The target was a bacterial DUF4280 domain-containing protein.

Target sequence: MVQLIVHGAKLKCSEGTSPSTLTVVPSVGVGAGEQLLATVMDHQPMVNVAPFGMCRTQANPQVAAATAAAQGVLTPQPCVPVIPAPWSPGTSAVTIQQRNALTANSKCTCAWTGSIEITDAGTEVVVL
Starting nanobody, with residues numbered sequentially along the chain: EVQLVESGGGLVQAGGSLRLSCVASGITVRDNRMAWYRQPPGNERDWVATIWEDITEYADSVKGRFTVSRDNAKNTLYLQMNSLEPEDTATYYCWDNDNLIWGQGTLVTVSS

Modelled complex:
Amino acid sequence: MVQLIVHGAKLKCSEGTSPSTLTVVPSVGVGAGEQLLATVMDHQPMVNVAPFGMCRTQANPQVAAATAAAQGVLTPQPCVPVIPAPWSPGTSAVTIQQRNALTANSKCTCAWTGSIEITDAGTEVVVL
Amino acid sequence: EVQLVESGGGLVQAGGSLRLSCVASGITVRDNRMAWYRQPPGNERDWVATIWEDITEYADSVKGRFTVSRDNAKNTLYLQMNSLEPEDTATYYCWDNDNLIWGQGTLVTVSS
């Protein structure tokens, strides 16, 4: 059984200083009051995935530059969650417009190698 | 009440340019995560660009050709589209990520 993910789910990044939230963008014409299921394609920066506060990894060029300017003292910089690939894995047991639904086990990786995980699905709904 | 109204779509030949506008009411575009999406005929909506504060991000397919911007005095979001290709044909939508509101869309048709 896998747990489905809805709009408002809580996320964390291994390199971020704070948690963030997942936004599901509804189809044109869908009412805003529905509990919207997330898909593996919901990884667009700042739209689907909110910033994780500050980024702490020197794999991020802004962090590396700020750290070098601070004489090697790690200097975090604002998170911009660029996520080049979809979440993985998804489930084909539930699809939304031919996209696999997001599950509590799904992860994605930001452009600077931060691992992004779901910490609160926002619902108790499970599938086999 | 929040309302987003797009305009500026039309027919253009490949290689041409258009500027789309999204006039907002009930919100301040300066403060919100705003985005452009497009829906090609017979396909799903695709993310195009996001602007939040001074940060912009673009889909790979439009990077270098499209520019998202805003005019805070006019409470208006813009999409400047240059070097248009037939594959850019779509209905373009303005999206307010903080209020979860779509505009009505404006059709862009790029002919060969």

Every structure and every binding effect described here was computed, and none was measured at the bench.

## Variant 1: A35V with L100P

The first variant carried two substitutions in the starting nanobody, which served as the parent sequence: A to V at position 35 in CDR1, and L to P at position 100 in CDR3. A35 had only marginal contact with the target's V47. L100 rested against the target's H7.

Predicted binding was weaker, and the parent sequence stayed as it was. The variant gave no trustworthy arrangement at the interface, so its new contacts could not be read. Proline restricts the backbone more than leucine does, which may have disturbed CDR3, but the added bulk at position 35 could also have contributed.

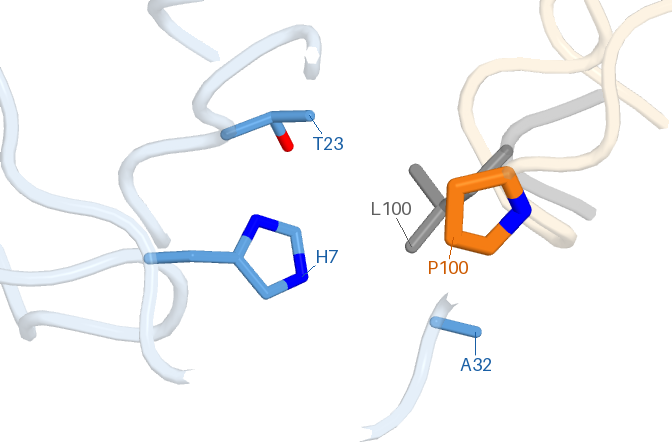
Close-up of L100P, with the old side chain in gray, the new one in orange and target residues H7, T23 and A32 in blue. In every panel, a dashed line is a polar contact in that particular model; the text goes by what most predictions agree on, which may be fewer bonds.

## Variant 2: R33E with E57D

Here the substitutions were R to E at position 33 in CDR1 and E to D at position 57 in CDR2. In the parent sequence, the side chain of R33 hydrogen-bonded to the backbone of the target's M46 and also lay against that residue. E57 touched P45, M46 and V80 of the target.

The variant was predicted to bind worse than the parent sequence, which was retained. No dependable placement emerged for either new side chain. The change at position 33 reversed the charge and shortened the side chain, so the loss of R33's contacts with M46 is a plausible cause. The shorter acid at position 57 was not tested separately.

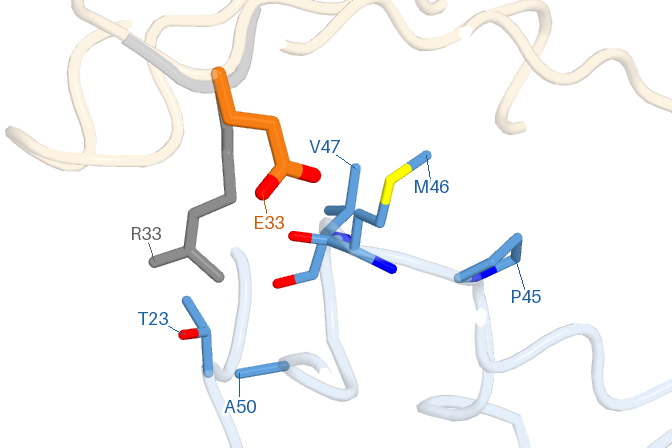
Close-up of R33E laid onto the parent's pose, with target residues T23, P45, M46, V47 and A50.

## Variant 3: N97K

This variant had a single substitution, N to K at position 97 in CDR3. The side chain of N97 hydrogen-bonded to the backbone of both M46 and V47 on the target, and it packed against V47.

The predicted effect was negative, so N97 was kept. The computed interface was too uncertain to show what K97 touched. Lysine is longer than asparagine and positively charged, and it was probably a poor replacement for a compact polar group beside the nonpolar V47.

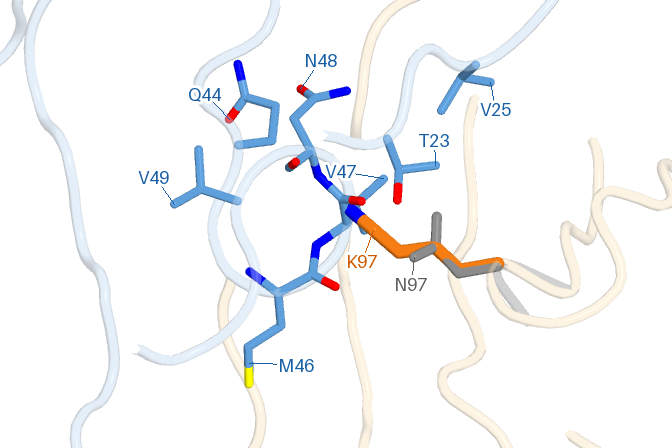
Close-up of N97K laid onto the parent's pose, with target residues including T23, V25, M46, V47 and N48.

## Variant 4: W52L with E57Y

Both substitutions fell in CDR2: W to L at position 52 and E to Y at position 57. W52 lay against M46 and P51 of the target, while E57 contacted P45, M46 and V80.

This variant came out behind in the prediction, and neither substitution was carried forward. Its interface was not resolved with any confidence. Leucine lacks the aromatic surface that tryptophan offered to M46 and P51, and tyrosine is much larger than glutamate. Either change could have been responsible.

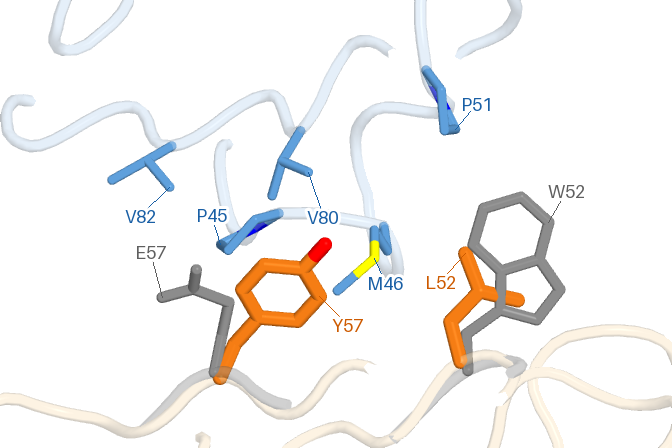
Close-up of W52L and E57Y laid onto the parent's pose, with target residues P45, M46, P51, V80 and V82.

## Variant 5: I55L with E57A

Two CDR2 positions changed again: I to L at position 55 and E to A at position 57. I55 packed against the target's M46 and V80. E57 lay beside P45, M46 and V80.

Predicted binding was far stronger, and this variant became the parent sequence. L55 kept both of the earlier contacts and added P78, while A57 retained only P45. The gain came despite losses elsewhere: R33 no longer packed on M46, and N97 gave up its hydrogen bond to the M46 backbone while keeping the one to V47. One possible reason is that alanine removed a negative charge from largely nonpolar surroundings, but the pair does not show how much each substitution contributed.

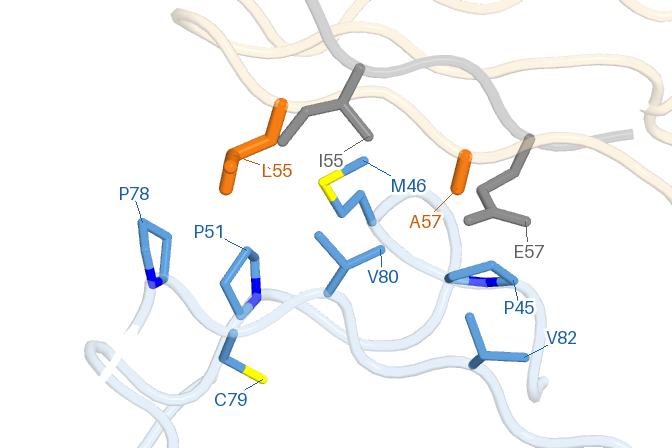
Close-up of I55L and E57A, with target residues including P45, M46, P78, C79 and V80.

## Variant 6: A57V

The next substitution was A to V at position 57 in CDR2. In the new parent sequence, A57 made a small contact with the target's P45.

The variant was predicted to bind much more weakly, so A57 remained in place. V57 still touched P45 and gained M46, yet L55 of the binder lost its contact with P78. Because valine is nonpolar like alanine, polarity does not account for the drop. Its greater bulk is the likelier cause, perhaps by disturbing the neighboring L55.

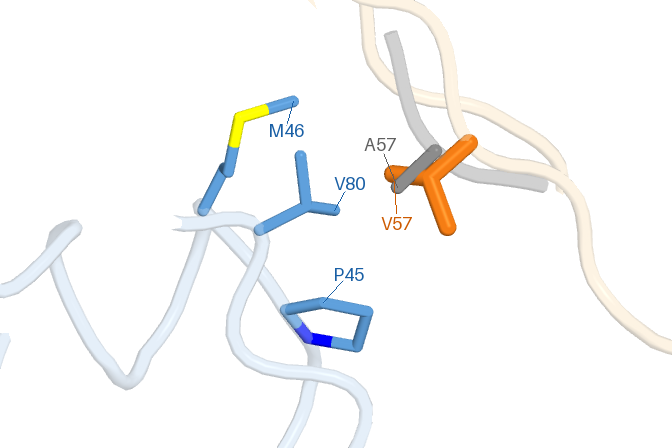
Close-up of A57V, with target residues P45, M46 and V80.

## Variant 7: W52F

At position 52 in CDR2, W was replaced by F. By this stage W52 packed on the target's P51 and no longer had a steady contact with M46.

This variant came out ahead in the prediction and became the parent sequence. F52 kept the contact with P51, and the binder's R33 again packed on M46. Phenylalanine is smaller than tryptophan but still aromatic and nonpolar, so it may have preserved the useful surface while easing the fit nearby.

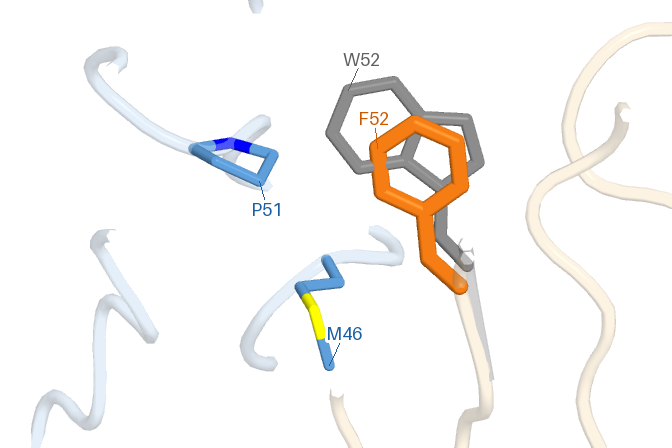
Close-up of W52F, with target residues M46 and P51.

## Variant 8: R30S

The substitution was R to S at position 30 in CDR1. R30 had no lasting contact with the target.

The predicted effect was essentially neutral, and the parent sequence did not change. S30 made no lasting contact either. Although a positive charge was exchanged for a small polar group, the position appears too remote from the interface for that to matter much.

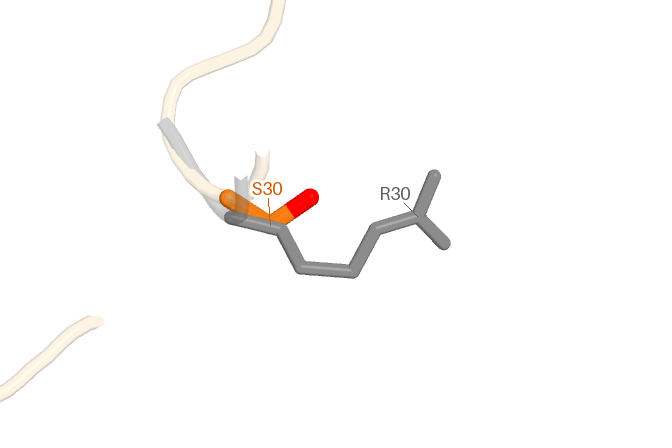
Close-up of R30S, with no target residue near enough to be drawn.

## Variant 9: L55K

L to K at position 55 placed a positive charge in CDR2. The parent's L55 packed against M46, P78 and V80 of the target.

Predicted binding was far weaker, and L55 was retained. The binder settled into a shifted pose in which K55 had no steady contact with the target, and R33 lost its hydrogen bond to the M46 backbone. Lysine's charged end was probably poorly served by the nonpolar side chains that had surrounded leucine.

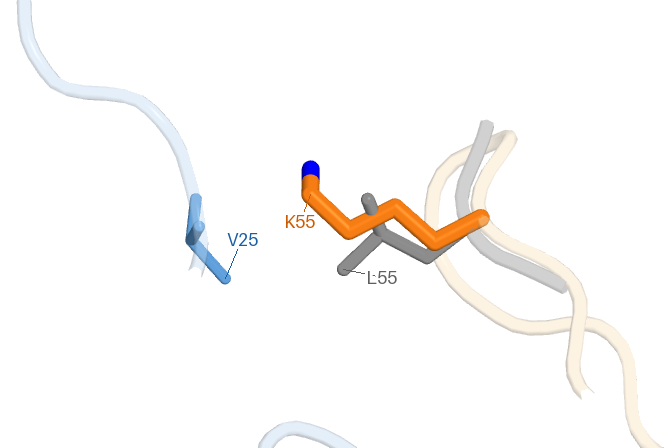
Close-up of L55K with the old binder laid onto the new pose, showing target residue V25.

## Variant 10: R33L with T56I

This variant combined R to L at position 33 in CDR1 with T to I at position 56 in CDR2. R33 hydrogen-bonded through its side chain to the M46 backbone and packed on M46. T56 had only slight contact with M46 and V80.

It was predicted to bind far worse than the parent sequence, which carried on unchanged. The new contacts could not be assigned reliably. A leucine side chain cannot form hydrogen bonds, so the one made by R33 must have been lost, which is a reasonable explanation for at least part of the result. The share due to T56I is unknown.

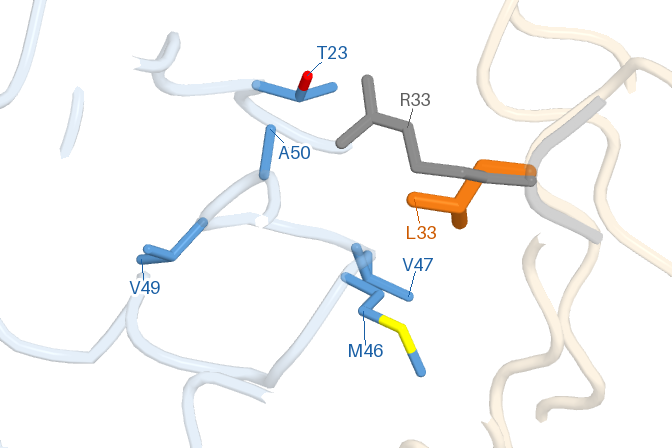
Close-up of R33L laid onto the parent's pose, with target residues T23, M46, V47, V49 and A50.

## Variant 11: T28N

Position 28 in CDR1 changed from T to N. T28 had no steady contact with the target.

Predicted binding was about the same, and T28 stayed in the parent sequence. N28 did not reach the target in any lasting way. Both residues are small to medium in size, polar and uncharged, and the lack of contact fits the lack of effect.

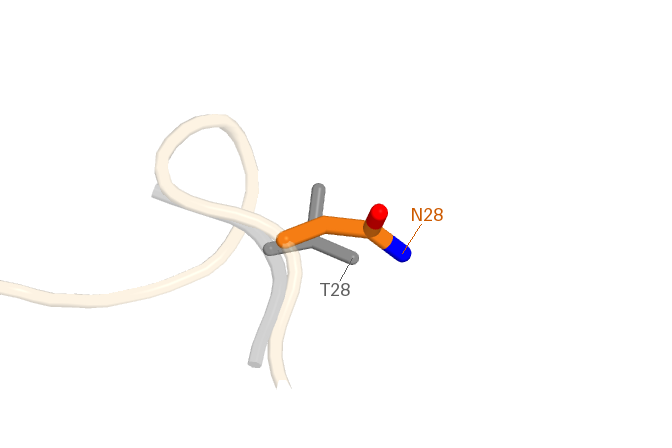
Close-up of T28N, with no target residue near enough to be drawn.

## Variant 12: T50S with A57I

The two substitutions were T to S at position 50 and A to I at position 57, both in CDR2. T50 packed on the target's M46 and V47, and A57 touched P45.

The predicted effect was strongly negative, and both original residues were kept. No firm set of contacts was obtained. Isoleucine is bulky, and the smaller valine had already fared badly at position 57, so crowding there is a likely contributor. Serine also lacks the methyl group that threonine could offer to M46 and V47, and the effect of that loss was not isolated.

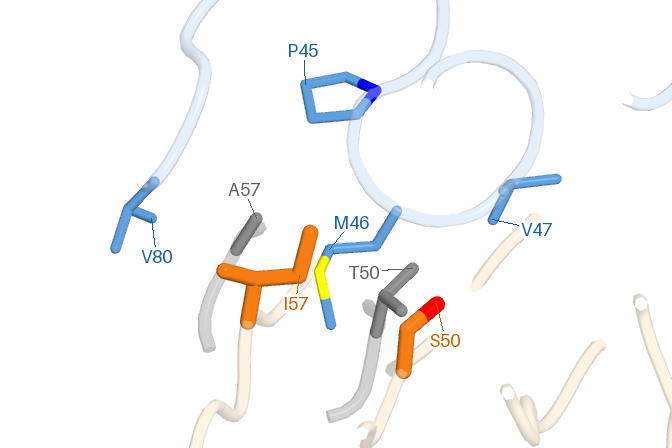
Close-up of T50S and A57I, with target residues P45, M46, V47 and V80.

## Variant 13: L55I

This single substitution, L to I at position 55, put the starting residue back into the improved CDR2. L55 packed on M46, P78 and V80 of the target.

The variant was predicted to bind much worse, so L55 was kept. I55 still met M46 and V80 but lost P78, while the binder's Y93 gained contact with the target's V28. Leucine and isoleucine are equally greasy and have the same number of atoms. The difference therefore probably lay in shape, with leucine better able to reach P78.

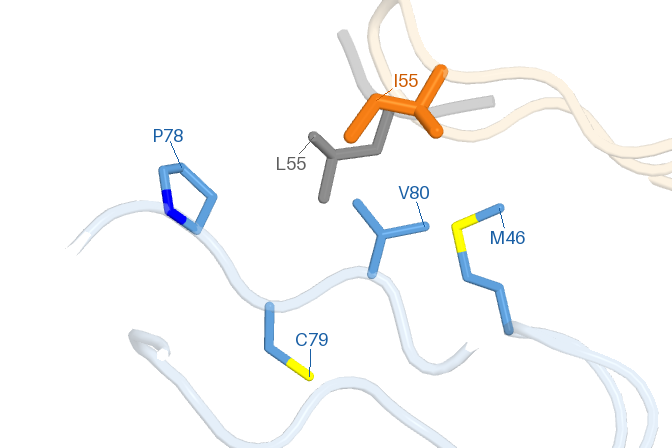
Close-up of L55I, with target residues M46, P78, C79 and V80.

## Variant 14: R33L with A57Y

R to L at position 33 in CDR1 was paired with A to Y at position 57 in CDR2. R33 both hydrogen-bonded to the backbone of M46 and packed on its side chain. A57 had its small contact with P45.

The variant came out far behind in the prediction, leaving the parent sequence intact. Its interface remained unclear. Leucine removed the charge and hydrogen-bonding ability of R33, while tyrosine brought a large ring to a position occupied by alanine. Both are plausible causes, and the pair cannot rank them.

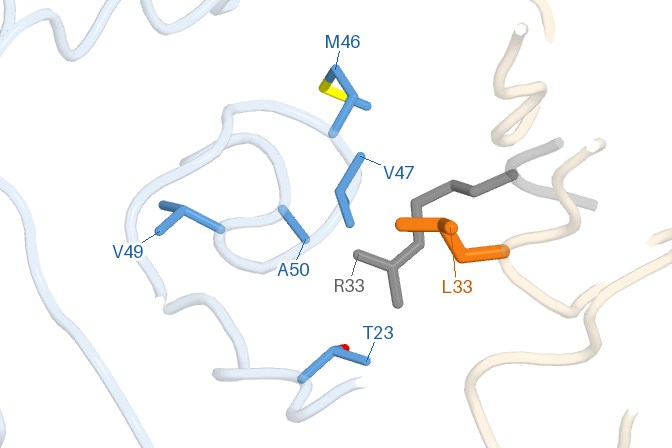
Close-up of R33L, with target residues T23, M46, V47, V49 and A50.

## Variant 15: N97H with L100I

Both substitutions were in CDR3: N to H at position 97 and L to I at position 100. The side chain of N97 hydrogen-bonded to the V47 backbone and packed on V47. L100 lay against H7.

It was predicted to bind far more weakly, and neither substitution was adopted. The new side chains had no reliable placement. Histidine can form hydrogen bonds but is bulkier than asparagine, which may have made it a poor fit beside V47. The effect of isoleucine at position 100 could not be separated.

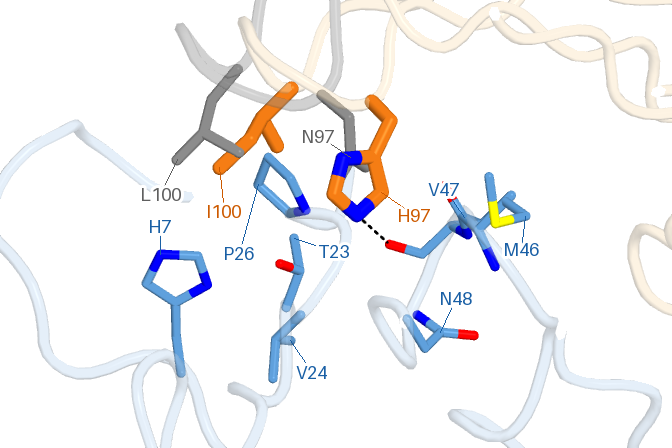
Close-up of N97H and L100I, with target residues including H7, P26, M46, V47 and N48.

## Variant 16: L55R with L100F

This variant joined L to R at position 55 in CDR2 with L to F at position 100 in CDR3. L55 packed on M46, P78 and V80, and L100 packed on H7.

Predicted binding was stronger, and the variant became the parent sequence. R55 kept all three of leucine's contacts and added a side-chain hydrogen bond to the backbone of C79. F100 kept H7 and also reached P26 and L36, while T50 gained a hydrogen bond to the P45 backbone. In exchange, R33 lost its hydrogen bond to the M46 backbone, and E44 lost its salt bridge with the target's R99. The added polar contact at position 55 and the larger aromatic surface at position 100 may together have outweighed those losses, but their separate effects are unknown.

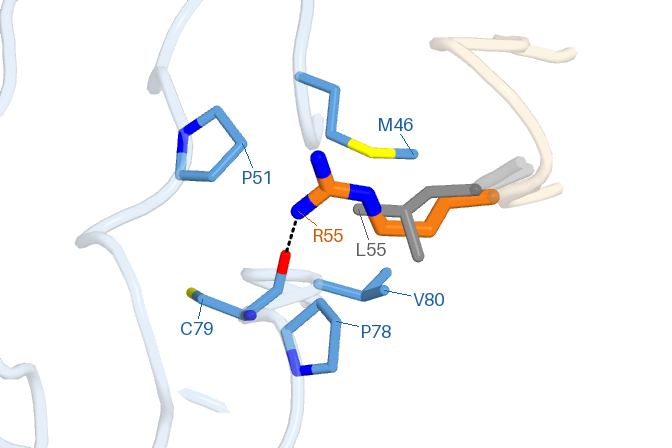
Close-up of L55R, with target residues M46, P51, P78, C79 and V80.

## Variant 17: R33Y with F52Y

The substitutions were R to Y at position 33 in CDR1 and F to Y at position 52 in CDR2. R33 now packed on M46 without the earlier hydrogen bond, and F52 packed on M46 and P51.

The variant was predicted to bind far worse, and the parent sequence was retained. No confident contacts replaced the old ones. Tyrosine removed the positive charge at position 33 and added a polar hydroxyl at position 52, beside nonpolar neighbors. Either could have hurt, and the contacts do not settle which did.

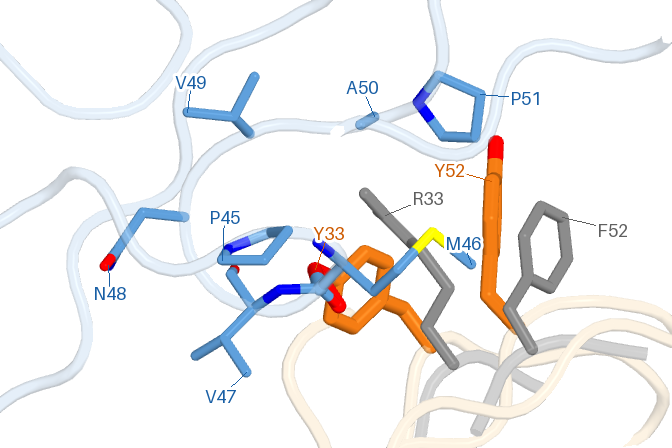
Close-up of R33Y and F52Y, with target residues including P45, M46, V47, A50 and P51.

## Variant 18: F52V with N97R

F to V at position 52 in CDR2 was combined with N to R at position 97 in CDR3. F52 packed on M46 and P51. N97 hydrogen-bonded through its side chain to the V47 backbone and packed on V47.

The predicted effect was strongly negative, and both substitutions were left out. The interface could not be resolved. Valine removed the aromatic ring at position 52, and arginine put a long, charged side chain in place of a compact polar one at position 97. Both changes are plausible causes.

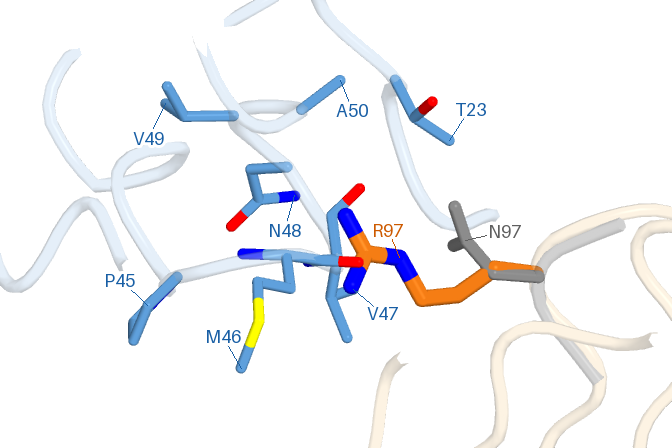
Close-up of N97R laid onto the parent's pose, with target residues including P45, M46, V47, N48 and A50.

## The final sequence

The best design overall was the parent sequence established by L55R with L100F. It differed from the starting nanobody by W52F, I55R, E57A and L100F, and it was predicted to bind far better than that start, through a confidently modelled interface.

Final nanobody sequence: EVQLVESGGGLVQAGGSLRLSCVASGITVRDNRMAWYRQPPGNERDWVATIFEDRTAYADSVKGRFTVSRDNAKNTLYLQMNSLEPEDTATYYCWDNDNFIWGQGTLVTVSS

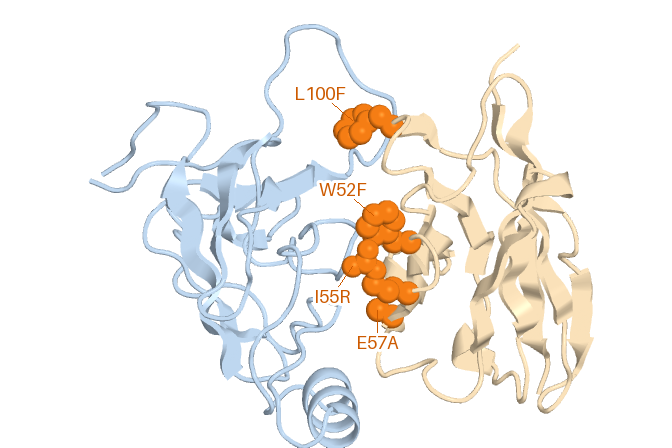
The whole final complex, with the target in pale blue, the binder in pale orange and the side chains that differ from the start as orange spheres.

## What this target wants from a binder

The predictions favor a binder that covers the mostly nonpolar surface formed by P45, M46, V47, P51, P78 and V80, and that also hydrogen-bonds to the target's backbone there.

CDR2 carried much of the change. Position 57 favored alanine: valine alone was much worse, and the variants with isoleucine or tyrosine also fell behind, though each had a second substitution. Position 52 favored phenylalanine, which outperformed tryptophan in a direct comparison. Leucine, tyrosine and valine appeared there only in weaker pairs.

Position 55 was the most discriminating. Leucine was far better than isoleucine or lysine when each was tested alone. Arginine then succeeded alongside L100F, with contacts that combined packing and a hydrogen bond to C79's backbone. Positive charge by itself is therefore not the lesson, since lysine failed.

In CDR3, the predictions favor asparagine at position 97. Lysine alone was worse, and histidine and arginine each appeared in a losing pair. An aromatic residue at position 100 looks promising for reaching H7, P26 and L36, although phenylalanine was tested only with L55R.

R33 in CDR1 is best kept. Glutamate, leucine and tyrosine all accompanied weaker predictions, but never as single substitutions. T50 also deserves caution, since its only replacement was tested together with A57I.

Y37, W47, W95 and W102 kept contacts with the target from start to finish, but they were never varied, so their importance is untested. Positions 28 and 30 made no steady contact, and the single changes tried there had little predicted effect.

The main things to avoid are bulk at position 57, lysine at positions 55 and 97, and loss of the aromatic ring at position 52, with the last resting on paired substitutions alone.